# Wedging a Small Helical Protein Against a Tryptophan Ridge

Let's start with the chemical problem. Our target is a DUF6879 domain-containing protein from Actinomycetes. The site mixes two kinds of surface. A helix presents a greasy ridge, W57, W58 and W61, with the positive R56 beside it. Around that ridge sit acids, D35, E36, D38, E39, E26 and E92, and farther along come W137, W143 and the positive K149. A binder must cover the aromatics and still place its charges sensibly.

Nothing here was measured at the bench: the structures and the outcomes are all computed.

Target: MQQSKPRSTTFAELLAAAQHSAVHLEMRDGYAVGDEADEFAHFQRTGHVDLDPTARWWPAWLGLVREAVGRGVVMRRARIVSEPVTDYIRWEHASTLLNIQAGEQVRWLPRRKAFDLALPGTDFWLLDSRLVQFHNWTGDGDWHPIEPKTWTEDAAVVKLCADAFEQVWDRATPHDQYTV

The binder is a 63-residue, three-helix minibinder. Helix 1 lays L21 and V22 on the tryptophans, while its backbone pairs with target F11 and A12. Helix 2 and the loop after it reach toward W137, W143 and P145, and helix 3 sits near D35.

Starting design: MYTDEEIEQLAERVRAMRTRLVQEEGTPPTARQAGSSPDPEIAATAREELAAYRLLERLEAER

A model of the two together, with the target as the first chain:
């Protein structure tokens, strides 16, 4: 297996190729809201997020997740957050029911409870415990302008990410039991 | 100024652009950040989606 993937490989293609597991670790307290700044401001004022599964990103995401889960792929998402949480994290938490309805398992871990874990330096997807796609962010939470993603199948890096994900997962609280 | 048919056509176009962005990048936050993508086709699609979505949002609020 090659150490890296072609730049043109889409997320949909990666997930379609997964046979067993797709796990995602998110470790920021906020990402740039970009083109959703008005929706975020509305949430900040009202506490309201639209949970319509036919709106916005959801039809496309539901299709990808349901296809993969329907093949038996286990999809898990772990979110490390700093408490008290940011408004961004409250916004993500309010919308996470839709991730779960799509077939993901989602758990939350306060960063202070991860103090003794060896974690990789940034967010990642790990596919089939074999291929890691790191997501590289600027300090403001935008894609890194030169290397937005780093791909590897290097056994040591894969092991680091797999061990980190499982240790976070085992400590983390399922979404329906985590209060923000 | 916009008919119901024109509003629906705009909504379908927005959904198509969002589908492409999700297929390329995955869900938010990654799809939210498509506008800062160093891939110019992804960035252009994200800019176009935002403009169309803002127009759609205003039209829906007015009817």
């Amino acid at each position: 297996m090659q150490q890296s993937k072609p730049r043109s490989t889409t997320f949909a293609e990666l997930l379609a190729a997964a046979q067993h597991s797709a796990v995602h670790l998110e470790m920021r307290d906020g990402y740039a809201v970009g083109d959703e700044a008005d929706e975020f401001a509305h949430f900040q004022r009202t506490g309201h997020v639209d949970l319509d599964p036919t709106a916005r990103w959801w039809p496309a995401w539901l299709g990808l997740v349901r296809e993969a889960v329907g093949r038996g792929v286990v999809m898990r998402r772990a979110r490390i957050v700093s408490e008290p949480v940011t408004d961004y994290i409250r916004w993500e938490h309010a919308s996470t029911l839709l991730n779960i309805q799509a077939g993901e398992q989602v758990r939350w871990l306060p960063r202070r409870k991860a103090f003794d874990l060896a974690l990789p330096g940034t967010d990642f997807w790990l596919l089939d415990s074999r291929l890691v796609q790191f997501h590289n962010w600027t300090g403001d939470g935008d894609w890194h302008p030169i290397e937005p993603k780093t791909w590897t199948e290097d056994a040591a890096v894969v092991k680091l990410c797999a061990d980190a994900f499982e240790q976070v997962w085992d400590r983390a609280t399922p979404h329906d039991q985590y209060t923000v | 100024m916009y008919t119901d048919e024109e509003i629906e056509q705009l909504a379908e176009r927005v959904r198509a652009m969002r589908t492409r962005l999700v297929q390329e990048e995955g869900t938010p936050p990654t799809a939210r950040q498509a506008g800062s993508s160093p891939d110019p086709e992804i960035a252009a699609t994200a800019r176009e989606e935002l403009a169309a979505y803002r127009l759609l949002e205003r039209l829906e609020a007015e009817r």

Each design below is made on the best one so far, which I'll call the parent.

## R18L/E24Q

Both swaps sit on helix 1. Once R18L/E24Q is in the sequence, predicted affinity is far lower, and the parent stays. In the parent, R18 lies over target R56 and W57, with its positive charge uncomfortably near R56. E24 touches T10 and pairs backbone to backbone with F11. With the swaps, the model no longer settles on a trustworthy pose. Leucine should tolerate a tryptophan neighbor, so the contacts don't explain the loss, and we can't divide the blame.

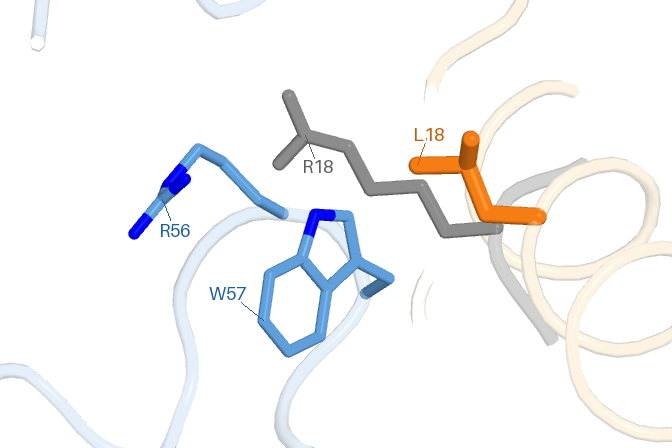
Close-up of R18L, with the old side chain in gray, the new one in orange and target residues R56 and W57 in blue. Only one of the repeated predictions is pictured each time, with dashes for its possible hydrogen bonds; the description keeps to bonds found in a majority of the models.

## E49R

Here one helix 3 residue flips from negative to positive. In the E49R variant, modelled recognition of the target is far poorer, so the parent is unchanged. E49 has no steady target contact to lose, and R49 gains no placement we can rely on. The contacts are silent about why.

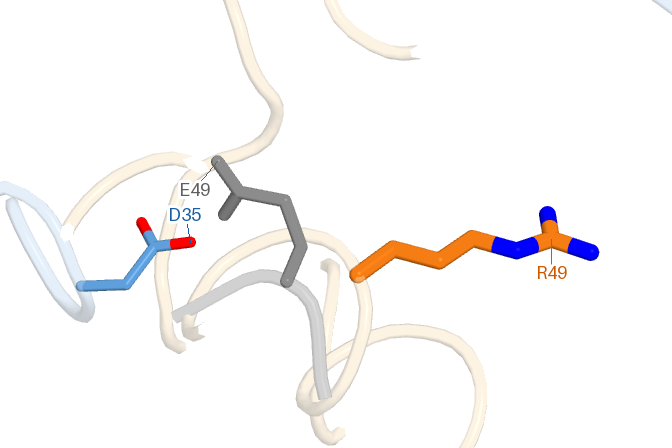
Close-up of E49R, laid onto the earlier design's pose, with target residue D35.

## P29R

P29 opens helix 2, just grazing target Y88 and E92. Binding to the target is what we examine for P29R, and the computed result is a gain over the parent. R29 is carried forward. The new arginine forms salt bridges with E26 and E92, hydrogen-bonds to H24 and lies against Y31 and Y88. Nearby, P28 now also covers W58 and W61. There are costs: R29 sits close to the positive R77, and Q33 and S36 lose contacts with W137, D142 and W143. The likely reason for the gain is that a positive side chain now meets two acids that proline couldn't engage.

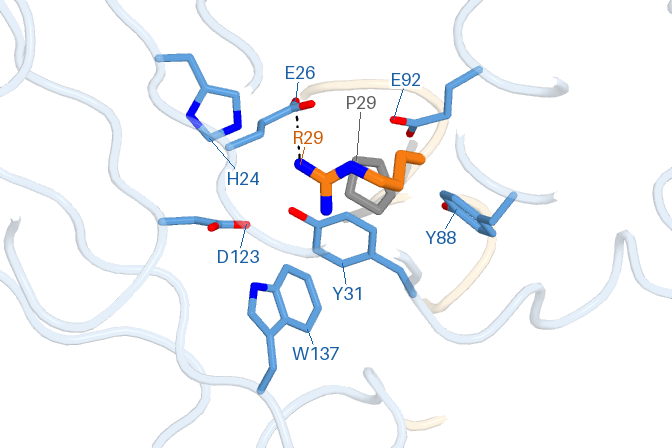
Close-up of P29R, with target residues H24, E26, Y31, Y88, E92, D123 and W137.

## Q33E/A34I

These neighbors sit on helix 2. Once Q33E/A34I is in the sequence, affinity is expected to be far lower, and the parent stays. Q33 had rested on A32 and used its side chain to hydrogen-bond to the backbone of G141. E33 only grazes that area, including D142. I34 does gain contact with W57, where A34 had none, but R29 loses H24 and E26 and turns to E36. One plausible factor is the negative charge brought near D142, though the two swaps can't be separated.

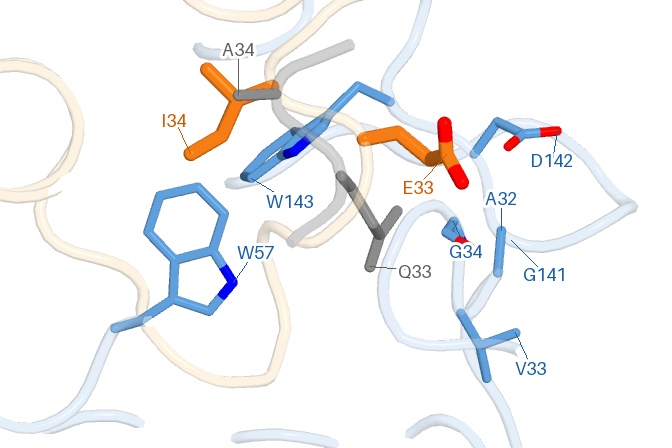
Close-up of Q33E/A34I, with target residues A32, V33, G34, W57, G141, D142 and W143.

## R32M/E49Y

In the R32M/E49Y variant, recognition of the target is predicted to be far poorer. The parent holds. R32, on helix 2, is busy: a salt bridge with E36, a hydrogen bond to Y88, contact with V33, W57 and W91, and a backbone pairing with D35. On helix 3, E49 now bridges to R56 while sitting awkwardly near the like-charged D35. The double swap leaves no dependable pose. Methionine can't replace arginine's charge beside E36, which may matter, but Y49 arrives at the same time.

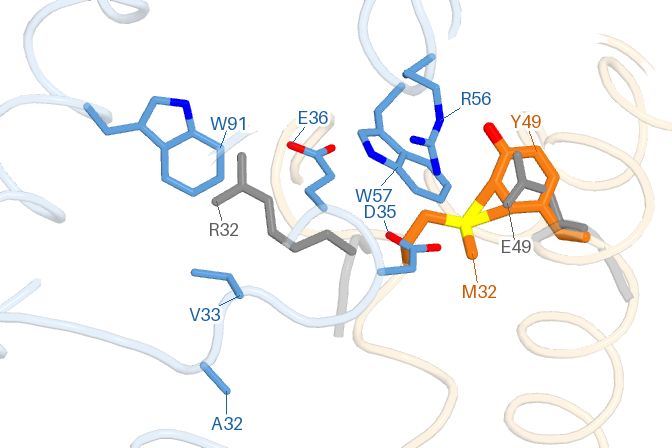
Close-up of R32M/E49Y, laid onto the earlier design's pose, with target residues A32, V33, D35, E36, R56, W57 and W91.

## E49R once more

This is the same helix 3 swap, now in a parent carrying R29. Binding is again what we examine for E49R, and the modelled result is a loss relative to the parent, which we keep. Locally it looks attractive: R49 trades repulsion from D35 for a salt bridge with it, though the bridge to R56 goes. But the whole pose shifts. R29 gives up its hydrogen bond to H24, and T27 leaves W61. My inference is that the better local charge match doesn't repay what is disturbed elsewhere.

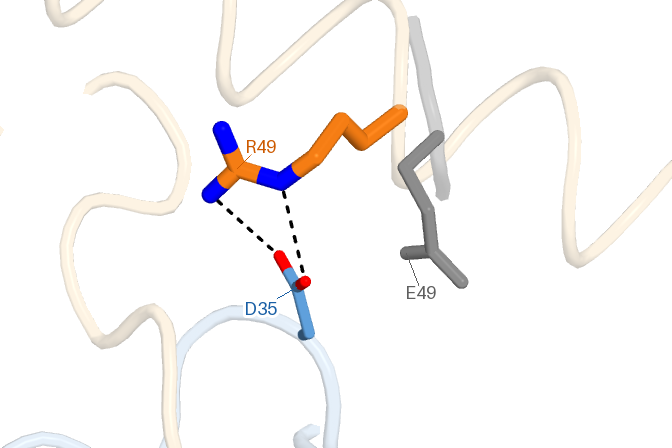
Close-up of E49R, with the old binder laid onto the new pose, and target residue D35.

## R18M/Y53E

Once R18M/Y53E is in the sequence, computed affinity is far lower, so neither swap is kept. R18 is still the helix 1 arginine over R56 and W57. Y53, on helix 3, lies against R56 from another side. After the change, the modelled placement is no longer reliable. M18 removes a like charge and E53 offers R56 an opposite one, so simple charge counting would not have foretold this; the contacts leave it unexplained.

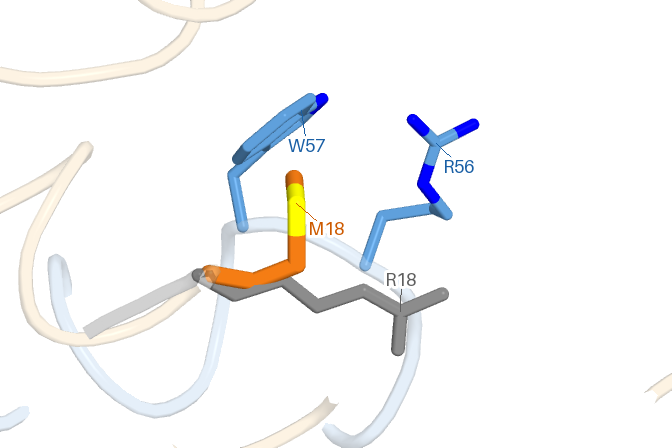
Close-up of R18M, laid onto the earlier design's pose, with target residues R56 and W57.

## R18E/E25F

Both positions are on helix 1. In the R18E/E25F variant, predicted recognition of the target is better, and both swaps join the parent. E18 keeps the contact with R56 and W57 but turns a like-charge clash into a salt bridge with R56. F25 still covers W143, while the old salt bridge from E25 to K149 disappears. Opposite charge at R56 and an aromatic ring at W143 both make sense, but nothing here says how much each contributes.

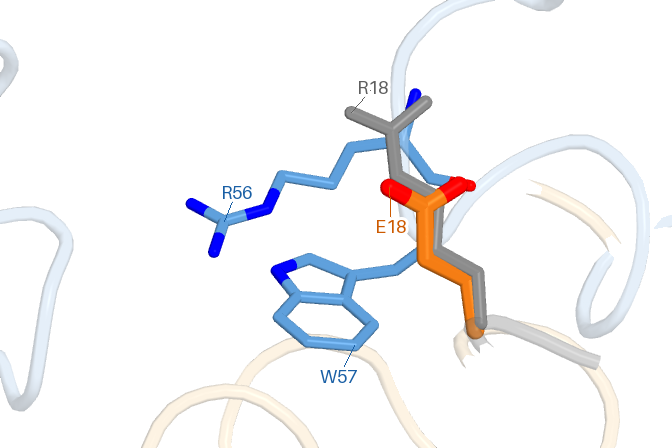
Close-up of R18E, with target residues R56 and W57.

## T19L/T27R

T19 sits on helix 1 against A60, and T27 in the following loop against W61. Binding to the target is the question for T19L/T27R, and the expected result is a large loss relative to the parent, which stays. L19 keeps the A60 contact. R27 leaves W61, bridges to E26 and reaches W137 and W143. Yet the pose shifts, and R29 loses its own bridge to E26 as well as its contact with Y31. Perhaps two arginines are now competing for one acid.

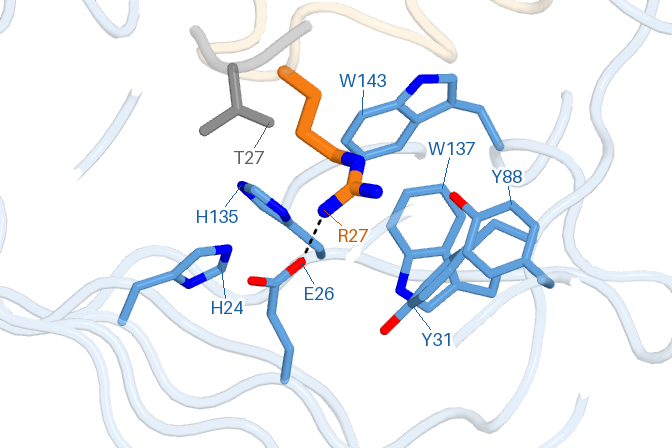
Close-up of T27R, with target residues H24, E26, Y31, Y88, H135, W137 and W143.

## Q23E

Q23 is on helix 1, alongside F11 and A12. Once Q23E is in the sequence, affinity is predicted to be about unchanged, and the parent stays as it is. E23 keeps both the backbone pairing with F11 and A12 and the contact with A12. The only listed loss is elsewhere, the salt bridge between E18 and R56. Since the backbone does much of the work at this position, the side chain's charge may matter little.

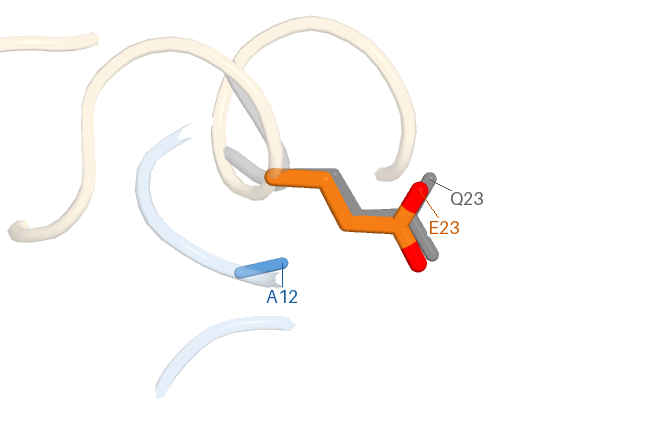
Close-up of Q23E, with target residue A12.

## T30D/E49R

T30 is on helix 2 and E49 on helix 3. In the T30D/E49R variant, modelled recognition of the target is better, and both swaps are carried forward. D30 keeps what T30 had: contact with W137 and W143, and a hydrogen bond from its backbone to W143. R49 stays against W57, giving up both the bridge to R56 and the repulsion from D35. Elsewhere, R54 gains a salt bridge with D38, while E18 loses its bridge to R56. Easing the crowd of negative charge near D35 may help, but E49R alone lost in an earlier parent, so its value seems to depend on context or on D30.

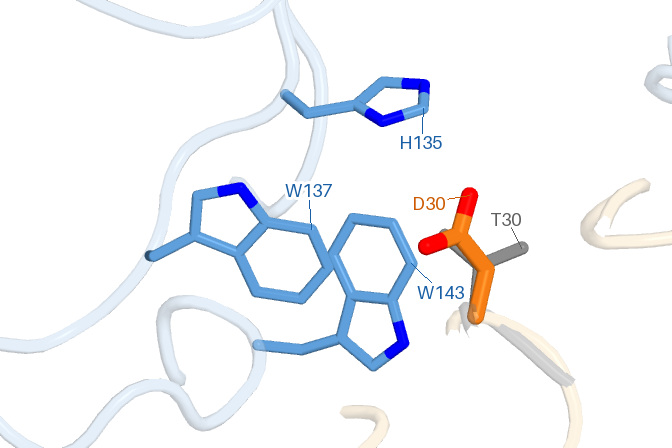
Close-up of T30D, with target residues H135, W137 and W143.

## E18L/V22I

Back to helix 1. Binding is what we examine for E18L/V22I, and the computed result is a large loss relative to the parent, which we keep. E18 rests on R56 and W57; V22 nestles among W57, A60 and W61. After the swaps, the model can't place the interface with confidence. Leucine lacks the negative charge that suits R56, a possible factor, but the bulkier I22 could equally be involved.

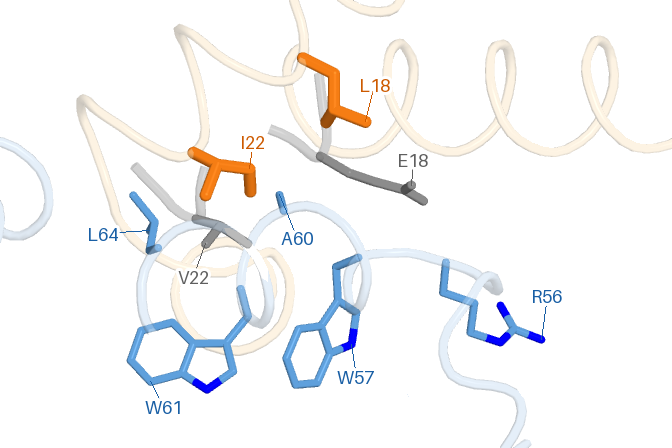
Close-up of E18L/V22I, with target residues R56, W57, A60, W61 and L64.

## Q23E once more

The parent now carries D30 and R49. Once Q23E is in this sequence, expected affinity is again about unchanged, and the swap isn't adopted. E23 holds on to F11 and A12 but loses a hydrogen bond from its backbone to T10. T27 picks up contact with R77, and R29 drifts near the like-charged R79. These small changes seem to leave the overall balance alone.

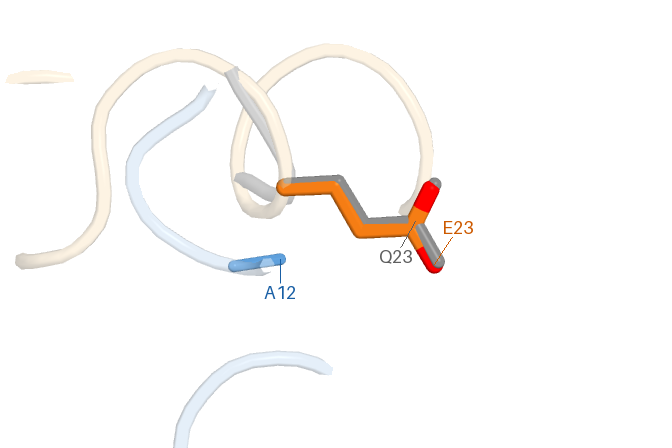
Close-up of Q23E, with target residue A12.

## Q23E/I42M

This design adds I42M, on helix 3, to the same glutamate. In the Q23E/I42M variant, recognition of the target is predicted to be essentially intact, and the parent stays. E23 behaves as before, losing T10 and keeping F11 and A12. Neither I42 nor M42 has a steady target contact, which fits the quiet result.

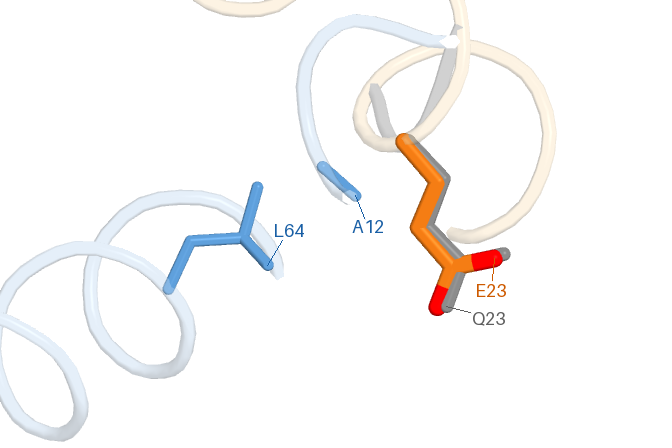
Close-up of Q23E, with target residues A12 and L64.

## E24P/Y53K

E24 is on helix 1, paired backbone to backbone with F11; Y53 is on helix 3, against R56. Binding is the question for E24P/Y53K, and the modelled result is a large loss relative to the parent, which remains. No dependable pose survives. Proline is a poor fit inside a helix and for backbone pairing, so it is a reasonable suspect, but K53 also brings positive charge toward R56.

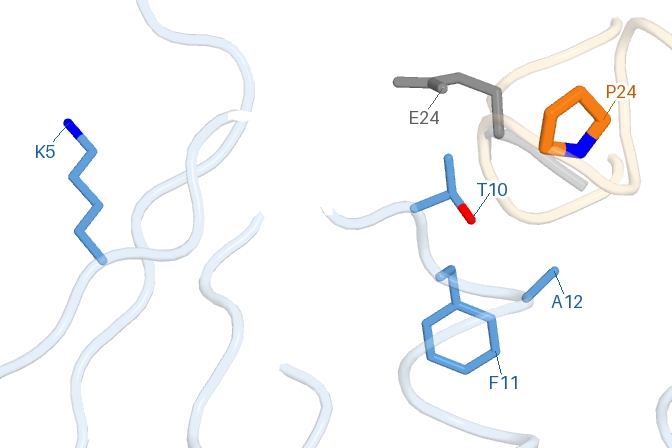
Close-up of E24P, with target residues K5, T10, F11 and A12.

## E18D/D30S

One swap shortens an acid on helix 1, and the other removes one on helix 2. Once E18D/D30S is in the sequence, predicted affinity is far lower, so the parent stays. D18 still touches R56 and W57. S30 keeps its backbone hydrogen bond and its contact with W143 but loses W137. The smaller serine covers less surface, yet that seems too little to explain so large a drop.

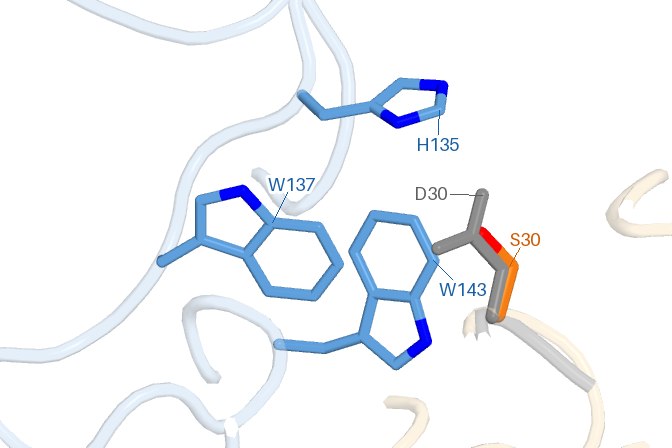
Close-up of D30S, with target residues H135, W137 and W143.

## E18R/F25M

Both swaps are on helix 1. In the E18R/F25M variant, modelled recognition of the target is far poorer, and the parent is kept. E18 had rested on R56 and W57, and F25 on W143; now the pose can't be trusted. R18 restores positive charge beside R56, and M25 gives up the aromatic ring facing W143. Either could contribute.

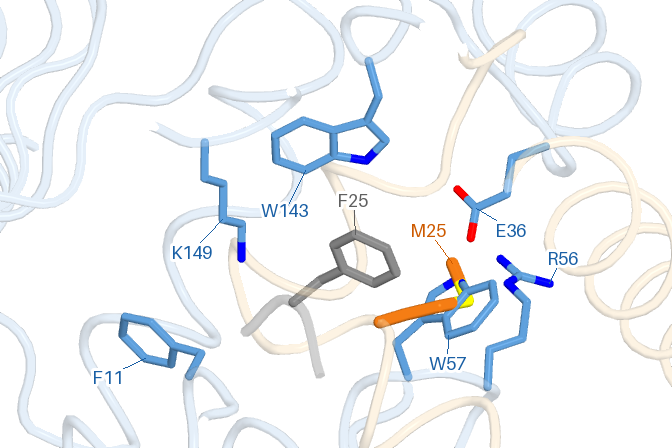
Close-up of F25M, laid onto the earlier design's pose, with target residues F11, E36, R56, W57, W143 and K149.

## The design we end with

The overall best carries P29R, R18E, E25F, T30D and E49R. It is predicted to bind far better than the starting design, with a confidently modelled interface.

Final design: MYTDEEIEQLAERVRAMETRLVQEFGTPRDARQAGSSPDPEIAATARERLAAYRLLERLEAER

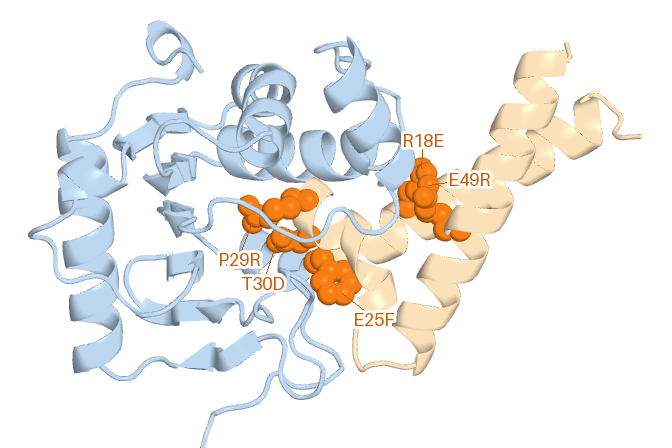
The whole final complex, target in pale blue and binder in pale orange, with the side chains that differ from the start as orange spheres.

## What this target wants from a binder

The predictions favor a compact hydrophobic core on the tryptophan ridge: L21, V22 and P28 cover it in the final model. V22 has been tested only alongside E18L, so its tolerance for other side chains remains open.

The clearest lesson is position 29. A long, positive side chain there reaches E26 and E92, and P29R gains on its own. R32 does similar work beside E36 and Y88; the one design that removes it fares badly, though with a second swap. Avoid crowding in another arginine that might compete for E26.

Near R56, the predictions favor glutamate at position 18. Leucine, methionine, aspartate and a return to arginine all appear in losing designs, each with a partner swap. At 25, phenylalanine against W143 belongs to a winning pair, and methionine to a losing one.

Position 23 accepts glutamine or glutamate about equally. At 24, keep a residue that suits a helix and its backbone pairing with F11; both designs that change it lose, again in pairs. Glutamine looks the safer choice at 33, and tyrosine at 53, with the same caution.

Finally, judge charge in context. R49 loses alone in two parents, then wins beside D30. A sensible local contact is worth having only if the rest of the interface stays in place.